# Mutating a minibinder against a nitrilase-related carbon-nitrogen hydrolase

Target, the hydrolase from Neisseriaceae: MDKIRVAAVQMVSGVSPETNVAAMKRLVARAAEQGADWVLLPEYWVLMGANDTGKLALAEPLGGGRFQTALSETAKECGVVLFGGTVPLQSPEAGKVMNTLLVYGCDGVRTGLYHKMHLFGFSGLGERYAEADTIRAGREVPHLSAEGMPVAAGICYDVRFPEFFRRQLPFDVLMLPGGGGGGGGGGGGGGGG

Starting binder, 63 residues: VVTVIPDDEDDRIVILDVNDDAADDDDVDVEVDDDDFDDDDARTVRIRDDDGELWFEIAVLRR

In silico complex, binder last:
């Protein structure tokens, strides 16, 4: 097996989806110039700090929309496998979106999909946060691959659930966008470890 | 080898080679810790910002 170069694009997103898309394209191209074969984007790279109505307004139907188009075109133009972080997709449940990892091959074809399964929440000290108020949990453990290699994936809070990753075995590589890039929840950090 | 390429004040690209010789990974700015797959056959890279927030976890299983 030849060496595979993976690039994680640590981009800080703003409130303008158009600016975030432009930044994503530029940074993935830069990673590709450095020889990256696979590129990983953050959770919710399309929108930072937006309220719940902002996520609903940006939600795309699966298979179409500006974010999915941008990911597909970027993967193809740069010749990389693009683990597209997460984007909001339309949900079967009104008032909610799916927090979805999409994977595009170097030909721009979507090869993988995973809806975030483990949603973050807490309640205490007069405060409450529940990602599930605006996100519908996925119901299927992903089984992804990139260039013939089995890849495990998770999103942010999924990291706290080892059995979730064991169900994805066998895999050679695990790829996980975390919540630091701009996830919808601003709660105090529960340290994993 | 893990390579960090700054883009602007807040953005950066972190590059790592899968199947690279693991001996060179100890001297980078990104935090590298064990994870819940505490298997001696795994190498895990955790990428955090200056505030300690986890941005990415990438693990390579060795057989």
């Amino acid at each position: 097996m030849d060496k595979i170069r993976v690039a994680a694009v640590q981009m800080v997103s703003g409130v303008s989806p158009e600016t975030n898309v432009a930044a994503m394209k530029r940074l993935v191209a830069r990673a590709a110039e450095q020889g990256a074969d696979w590129v990983l984007l953050p959770e919710y790279w399309v929108l930072m700090g937006a309220n719940d109505t902002g996520k609903l307004a940006l939600a795309e139907p699966l298979g179409g929309g500006r974010f999915q188009t941008a990911l597909s075109e970027t993967a193809k133009e740069c010749g990389v496998v693009l683990f597209g972080g997460t984007v909001p997709l339309q949900s079967p449940e009104a008032g909610k979106v799916m927090n979805t990892l999409l994977v595009y091959g170097c030909d721009g074809v979507r090869t993988g999909l995973y809806h975030k399964m483990h949603l973050f929440g807490f309640s205490g000290l007069g405060e409450r946060y529940a990602e599930a108020d605006t996100i519908r949990a996925g119901r299927e453990v992903p089984h992804l691959s990139a260039e013939g290699m089995p890849v495990a994936a998770g999103i942010c809070y999924d990291v706290r659930f080892p059995e979730f990753f064991r169900r994805q075995l066998p895999f050679d590589v695990l790829m996980l966008p975390g919540g630091g890039g701009g996830g919808g929840g601003g709660g105090g950090g529960g340290g994993g470890g | 080898v893990v390579t960090v390429i700054p883009d602007d004040e807040d953005d950066r690209i972190v590059i790592l080679d899968v199947n690279d010789d693991a001996a060179d990974d100890d001297d980078v700015d990104v935090e590298v810790d064990d994870d819940d797959f505490d298997d001696d056959d795994a190498r895990t890279v955790r990428i955090r910002d200056d505030d300690g927030e986890l941005w990415f976890e990438i693990a390579v299983l060795r057989r």

In the starting model, the binder's second strand paired with the target strand running from Ile4 to Val9, and its fifth strand paired with the target segment from Asp172 to Gly180. An acidic binder loop lay against the target helix carrying Arg26 and Arg30. All structures and binding outcomes here came from computational prediction, and none was measured in an assay. Every mutation was made in the binder, and each mutant was compared with the incumbent, the best design up to that point.

## The paired strands

The first mutant combined leucine 16 to isoleucine with phenylalanine 56 to methionine, and it underperformed the starting design in silico. Leu16 had hydrogen bonded through its backbone to target Val6, while Phe56 had rested among target Ala8, Val9, Gln10, Leu40, Leu41 and Pro42. The mutant could not be placed reliably. Losing the ring from that largely nonpolar patch may have mattered, but the mutations were not separated.

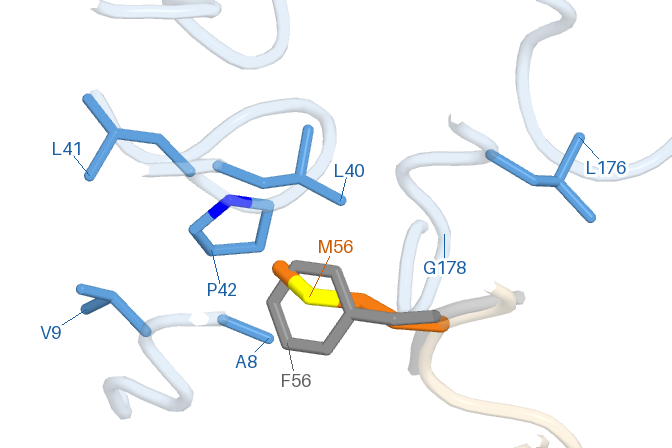
Phenylalanine 56 to methionine near target Val9, Leu40, Leu41 and Pro42, with the old side chain in gray, the new one in orange and target residues in blue. The close-ups each come from a single predicted structure, whose polar contacts are dashed; the description keeps to bonds found in a majority of the models.

Leucine 16 to phenylalanine, together with glutamate 57 to leucine, was predicted to be beneficial. Phe16 kept the backbone bond to target Val6 and added side-chain packing against it. Leu57 touched target Leu176 as the glutamate had, plausibly a better match for that nonpolar neighbor. Although binder Trp55 lost a hydrogen bond to target Gly180, both mutations entered the incumbent.

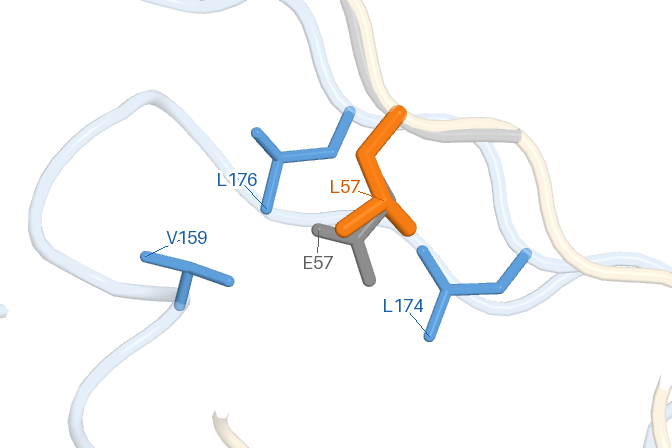
Glutamate 57 to leucine, with target Val159, Leu174 and Leu176.

## Around target Gln10 and the glycine-rich loop

Arginine 48 to tyrosine was predicted to be neutral and was not kept. The arginine had only grazed target Gln10 and Gly190. Tyr48 formed a hydrogen bond to Gln10 through its backbone, which apparently added little at this peripheral position.

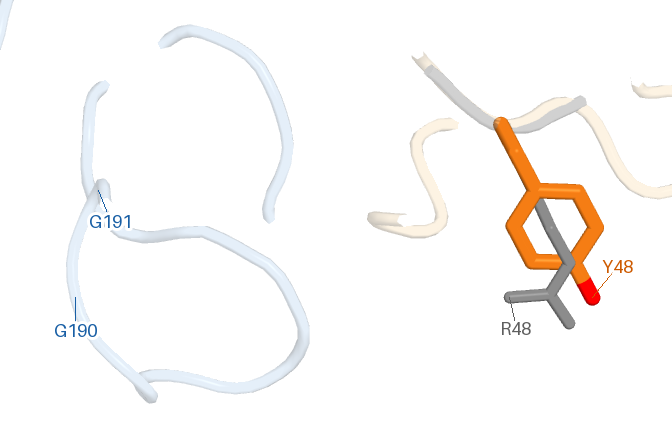
Arginine 48 to tyrosine, with target Gly190 and Gly191.

Predicted affinity decreased when tryptophan 55 was changed to leucine. The indole had spread across target Gln10, Met11, Val12, Pro42, Gly180 and Gly181. Leucine retained only the Gln10 packing and the backbone bond to target Gly178, and a new contact between binder Phe56 and target Pro177 did not compensate. This broad surface seemed to need a large side chain.

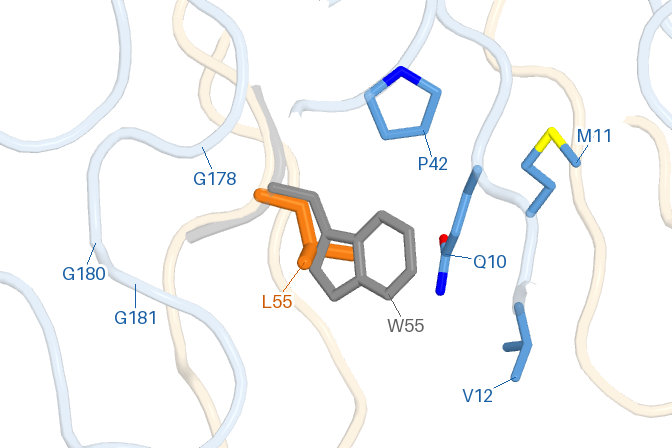
Tryptophan 55 to leucine, with target Gln10, Met11, Val12, Pro42 and Gly178.

Arginine 12 to glycine was predicted to be strongly deleterious. The backbone pairing with target Gln10 survived, but the arginine's side-chain hydrogen bond and packing against that residue disappeared. Binder Ile47 picked up contact with Gln10, without rescuing the mutant. Glycine's flexibility may also have loosened the loop leading into the second strand.

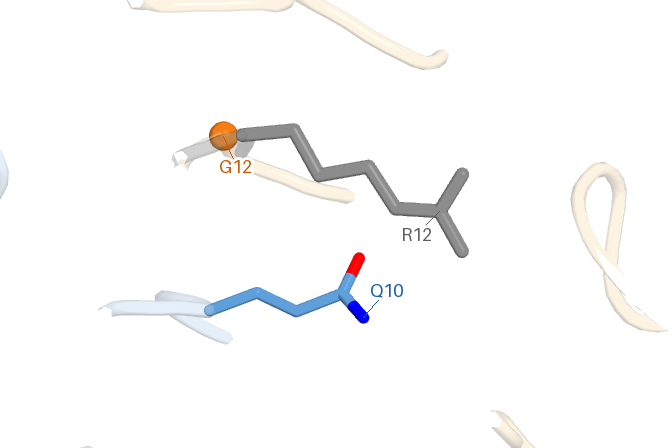
Arginine 12 to glycine, with target Gln10.

A mutant carrying aspartate 11 to phenylalanine and aspartate 36 to isoleucine underperformed in silico. Phe11 still touched target Leu27 but gave up the aspartate's packing on target Met11 and its hydrogen bond to the Val12 backbone. Nearby, binder Pro6 and Ile13 lost contact with target Arg30. Ile36 reached target Phe165 in addition to Pro162, so the cost more likely arose in the loop.

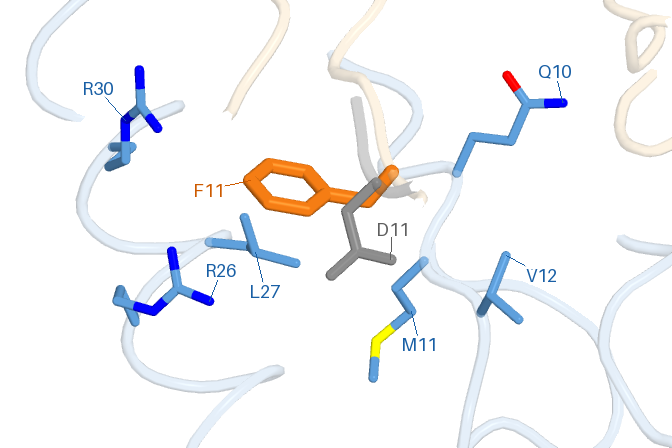
Aspartate 11 to phenylalanine, with target Met11, Val12, Leu27 and Arg30.

With leucine 54 to histidine and leucine 57 to methionine, predicted affinity decreased sharply. The leucines had made backbone bonds to target Gly180 and Leu176, respectively, and Leu57 had also packed against Leu176. No dependable binding geometry emerged for the mutant, so the contacts could not show which mutation was responsible.

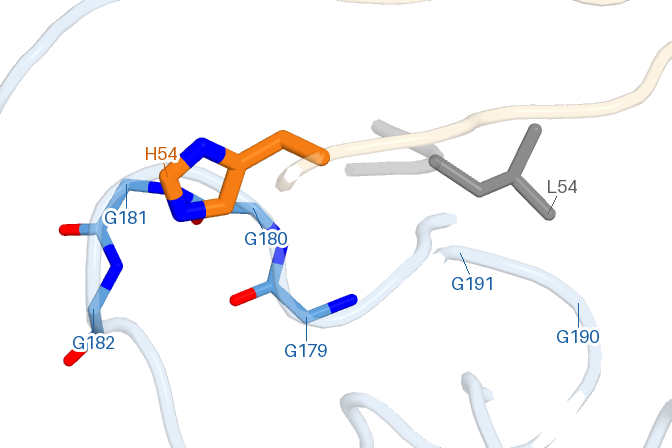
Leucine 54 to histidine, overlaid on the incumbent's pose, with target Gly179 through Gly182.

## Along the target strands

Aspartate 17 to leucine and alanine 59 to isoleucine together increased predicted affinity, and this mutant became the incumbent. Asp17 had touched target Lys3 and formed a salt bridge with target Arg5, whereas Leu17 lay against target Ala8. Ile59 kept the backbone bond to target Leu174 and added packing that alanine had been too short to supply. Both new side chains thus found nonpolar partners, though their separate contributions were unknown.

The pose also shifted. Binder Asp7 traded its salt bridge with target Arg26 for one with Lys3, and binder Val2 replaced Ile5 against target Gln34. The second strand now paired in the opposite direction, with binder Arg12 beside target Ile4 and binder Val18 beside target Ala8 and Gln10.

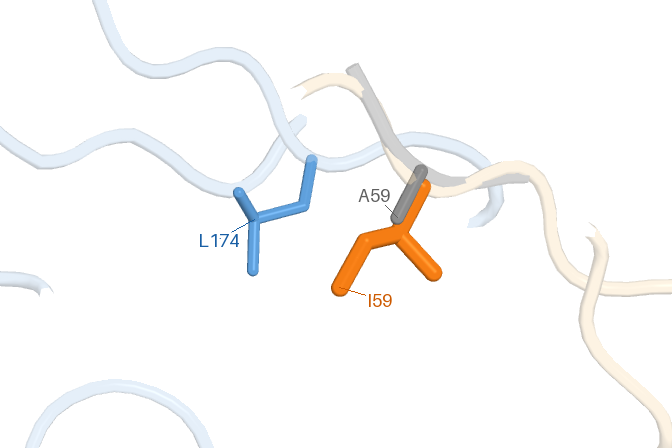
Alanine 59 to isoleucine, with target Leu174.

Arginine 12 to alanine, paired with isoleucine 59 to aspartate, was predicted to be severely deleterious. In the shifted pose, Arg12 had formed a salt bridge with target Asp172, and Ile59 had packed against target Leu174. The mutant had no trustworthy pose. It removed a charge pair and put a carboxylate at a nonpolar contact, and either could have contributed.

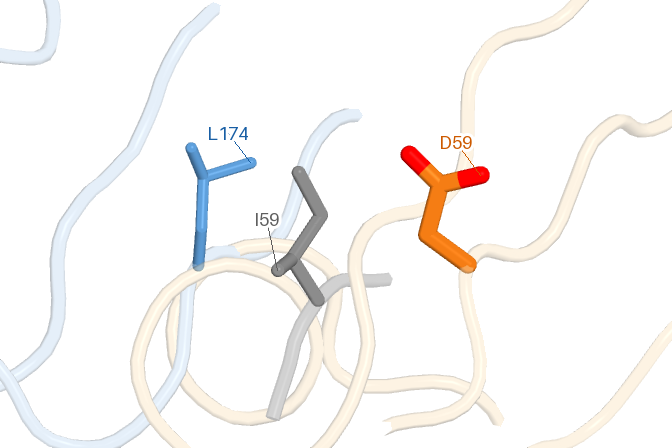
Isoleucine 59 to aspartate, overlaid on the incumbent's pose, with target Leu174.

Predicted affinity was essentially unchanged by phenylalanine 16 to leucine plus valine 18 to glutamate, and the incumbent stood. Both positions kept their backbone pairing. Leu16 still touched target Arg5, Ala7 and Ala36 but no longer packed on Val6 or Gln34. Glu18 gained a salt bridge with target Arg30, while binder Asp21 lost one with target Arg26. Gains and losses may have roughly cancelled.

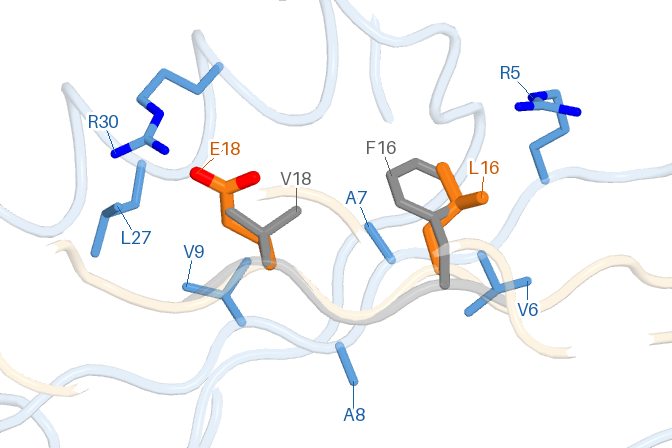
Phenylalanine 16 to leucine and valine 18 to glutamate, with target Arg5 through Val9, Leu27 and Arg30.

The mutant with aspartate 11 to lysine and isoleucine 59 to glutamate underperformed by a wide margin in silico. Asp11 had bonded through its backbone to target Lys3, so a lysine there might have met charge repulsion. Glutamate again placed an acid where Ile59 had packed against target Leu174. These remained inferences, since the complex could not be modelled with confidence.

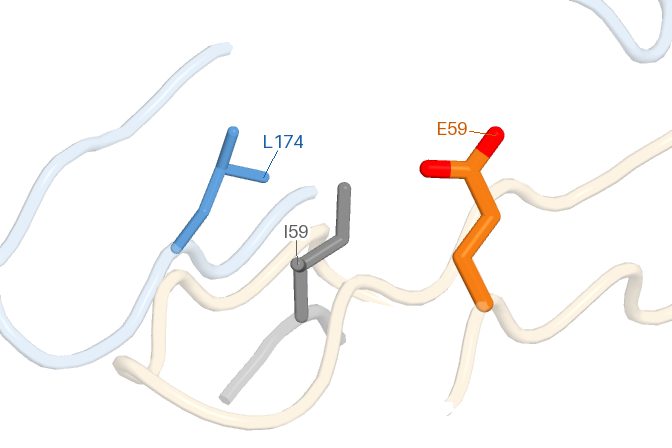
Isoleucine 59 to glutamate, overlaid on the incumbent's pose, with target Leu174.

Combining arginine 12 to alanine with leucine 61 to phenylalanine decreased predicted affinity. Ala12 kept the backbone bond to target Ile4 but lost the salt bridge to Asp172. Phe61 touched target Phe171 and Asp172 just as leucine had, while binder Phe37 lost its packing on target Phe165, Leu169 and Phe171, perhaps crowded by the new ring. The drop was milder than when Ala12 accompanied Asp59, which cast suspicion on that aspartate.

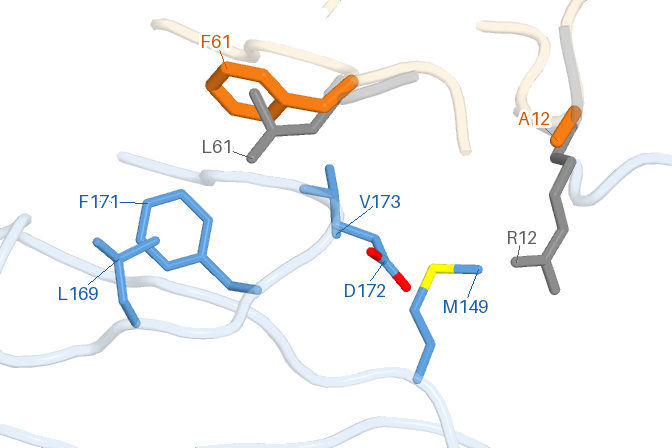
Leucine 61 to phenylalanine and arginine 12 to alanine, with target Leu169, Phe171, Asp172 and Val173.

Leucine 17 to arginine with phenylalanine 56 to leucine was predicted to be deleterious. Arg17 exchanged packing on target Ala8 for a hydrogen bond to target Gln10, and binder Asn19 and Asp20 lost their own hydrogen bonds to Gln10. Leu56 retained most of the ring's neighbors but no longer reached target Leu41. Both mutants that replaced Phe56 had now fared worse, though each carried a second mutation.

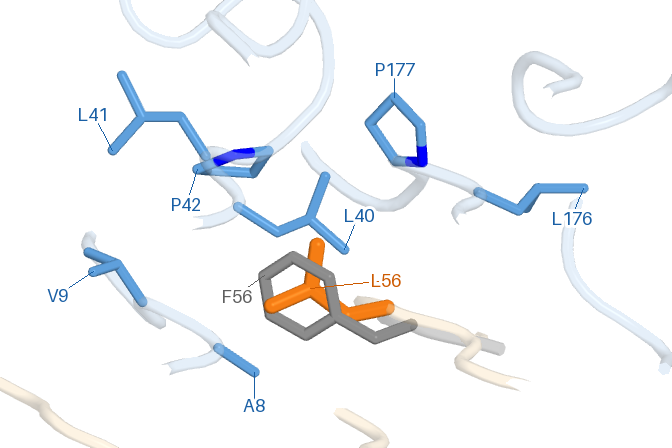
Phenylalanine 56 to leucine, with target Ala8, Val9, Leu40, Leu41, Pro42 and Pro177.

## The rim and the strand side chains

Arginine 46 to glutamate performed on a par with the incumbent in silico and was not adopted. Neither side chain made lasting contact with the target, which probably explained why reversing the charge mattered so little. Elsewhere, binder Asp20 let go of target Met11 and Val12, while binder Trp55 gained contact with Met11.

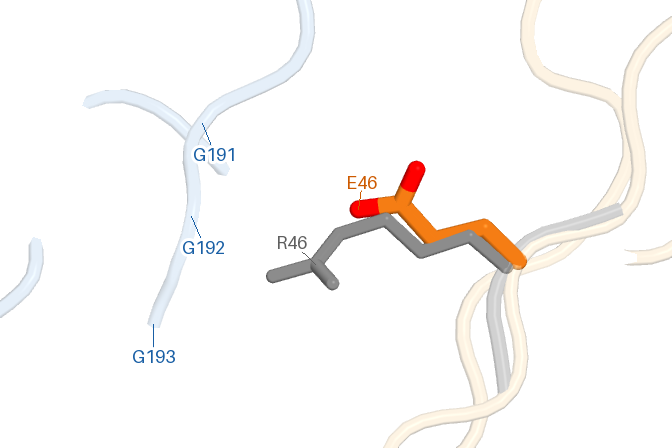
Arginine 46 to glutamate, with target Gly191, Gly192 and Gly193.

Phenylalanine 16 to methionine was also predicted to be neutral, so phenylalanine stayed. Met16 preserved the backbone bonds to target Val6 and Ala8 and the packing on Ala7 and Ala36, but lost side-chain contact with Arg5, Val6 and Gln34. In this pose, the position apparently depended more on strand pairing and a nonpolar side chain than on an aromatic ring.

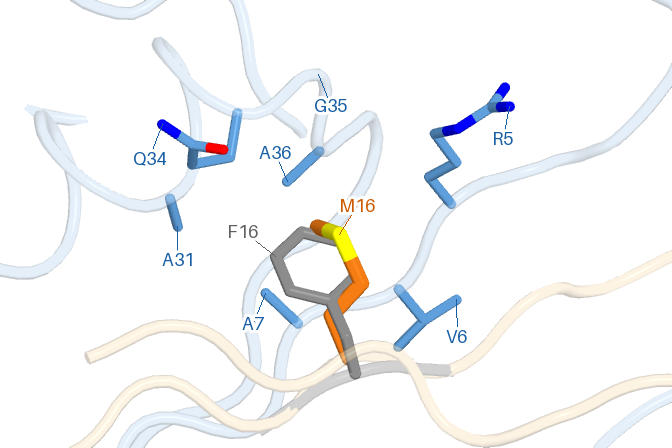
Phenylalanine 16 to methionine, with target Arg5, Val6, Ala7, Gln34 and Ala36.

Valine 4 to glutamate outperformed the incumbent in silico and replaced it. The valine had made no consistent contact, whereas Glu4 formed a salt bridge with target Arg5, giving that arginine an acidic partner as Asp17 once had. Binder Asn19 and Phe56 gained packing on target Gln10, while binder Asp20 lost its contacts with target Gln10, Met11 and Val12. The new charge pair was the likeliest source of the gain.

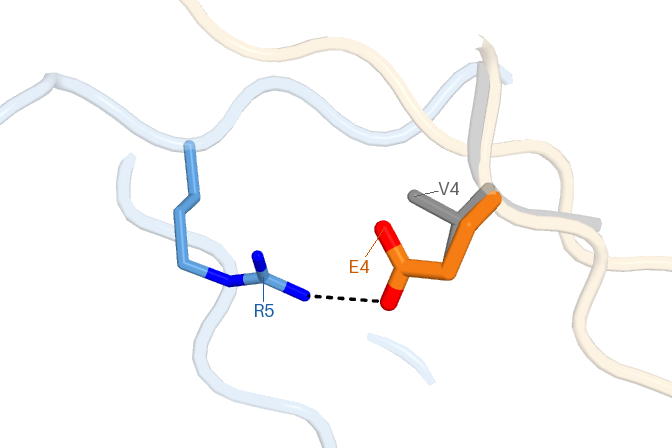
Valine 4 to glutamate, with target Arg5.

Made alone, isoleucine 59 to glutamate caused a large decrease in predicted affinity. The pose shifted, and position 59 lost both its backbone bond and its packing with target Leu174. Glu59 instead formed a salt bridge with target Arg5, while binder Glu4 lost its own, and binder Glu9 and Asp11 released target Lys3. An acid here was enough to disrupt the modelled interface, consistent with both earlier double mutants at this position.

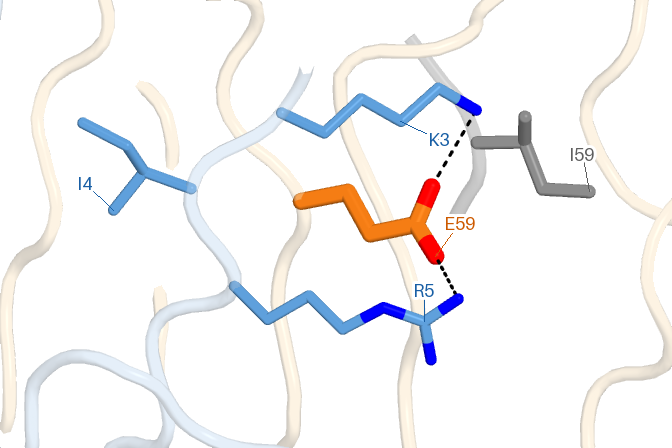
Isoleucine 59 to glutamate, with the old binder overlaid on the new pose and target Lys3, Ile4 and Arg5 drawn.

Isoleucine 13 to aspartate was predicted to be deleterious. Ile13 had packed between target Val6 and Val173; the aspartate left them, touching target Ile4 and hydrogen bonding to its backbone. The salt bridges from binder Glu4 to target Arg5 and from binder Asp7 to target Lys3 were also lost. A charged group seemed poorly suited to a place between valines.

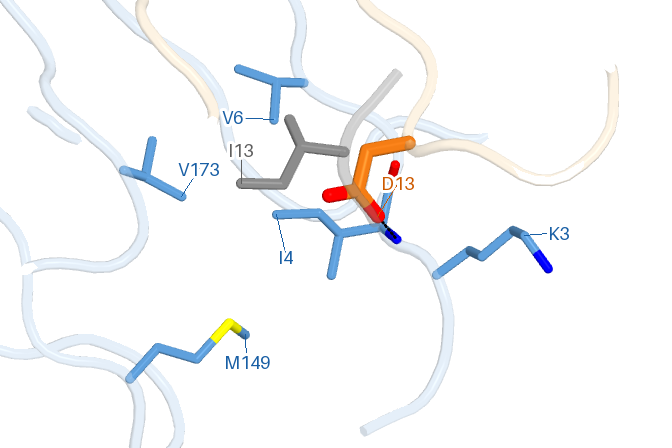
Isoleucine 13 to aspartate, with target Lys3, Ile4, Val6, Met149 and Val173.

## The complex as a whole

The best design carried valine 4 to glutamate, leucine 16 to phenylalanine, aspartate 17 to leucine, glutamate 57 to leucine and alanine 59 to isoleucine. It far outperformed the starting binder in silico, and its interface was predicted with confidence.

Final binder: VVTEIPDDEDDRIVIFLVNDDAADDDDVDVEVDDDDFDDDDARTVRIRDDDGELWFLIIVLRR

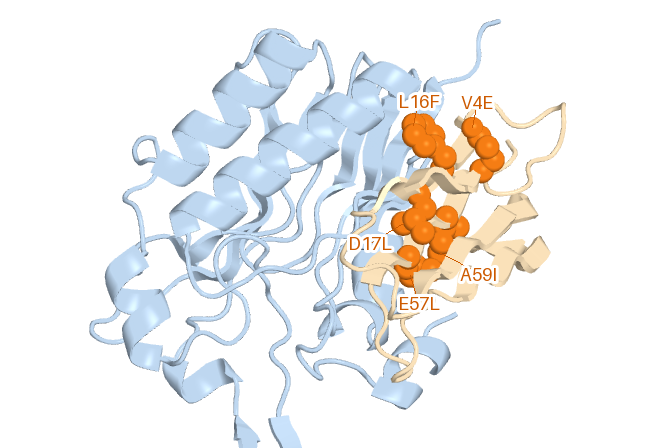
The final complex, with the target in pale blue, the binder in pale orange and the side chains that differ from the start as orange spheres.

The predictions favored a binder that paired backbone to backbone with both target segments, Ile4 to Gln10 and Asp172 to Gly178, and lined those strands with nonpolar side chains. The clearest cases were binder Ile13 between target Val6 and Val173, binder Ile59 against target Leu174, and the large ring of binder Trp55 over target Gln10, Met11 and Pro42. Binder Phe56 in the patch around target Leu40 and Leu41, and leucines at 17 and 57, were supported only by double mutants. Position 16 accepted methionine as readily as phenylalanine.

Charge was favored where it met an opposite charge at the rim: binder Glu4 with target Arg5, and binder Arg12 with target Asp172. Every mutant that removed Arg12 fared worse, in either pose, whereas the substitutions at peripheral positions 46 and 48 made little difference. Above all, the predictions argued against acids at binder positions 13 and 59, shrinking Trp55, and stripping the side chain from position 12.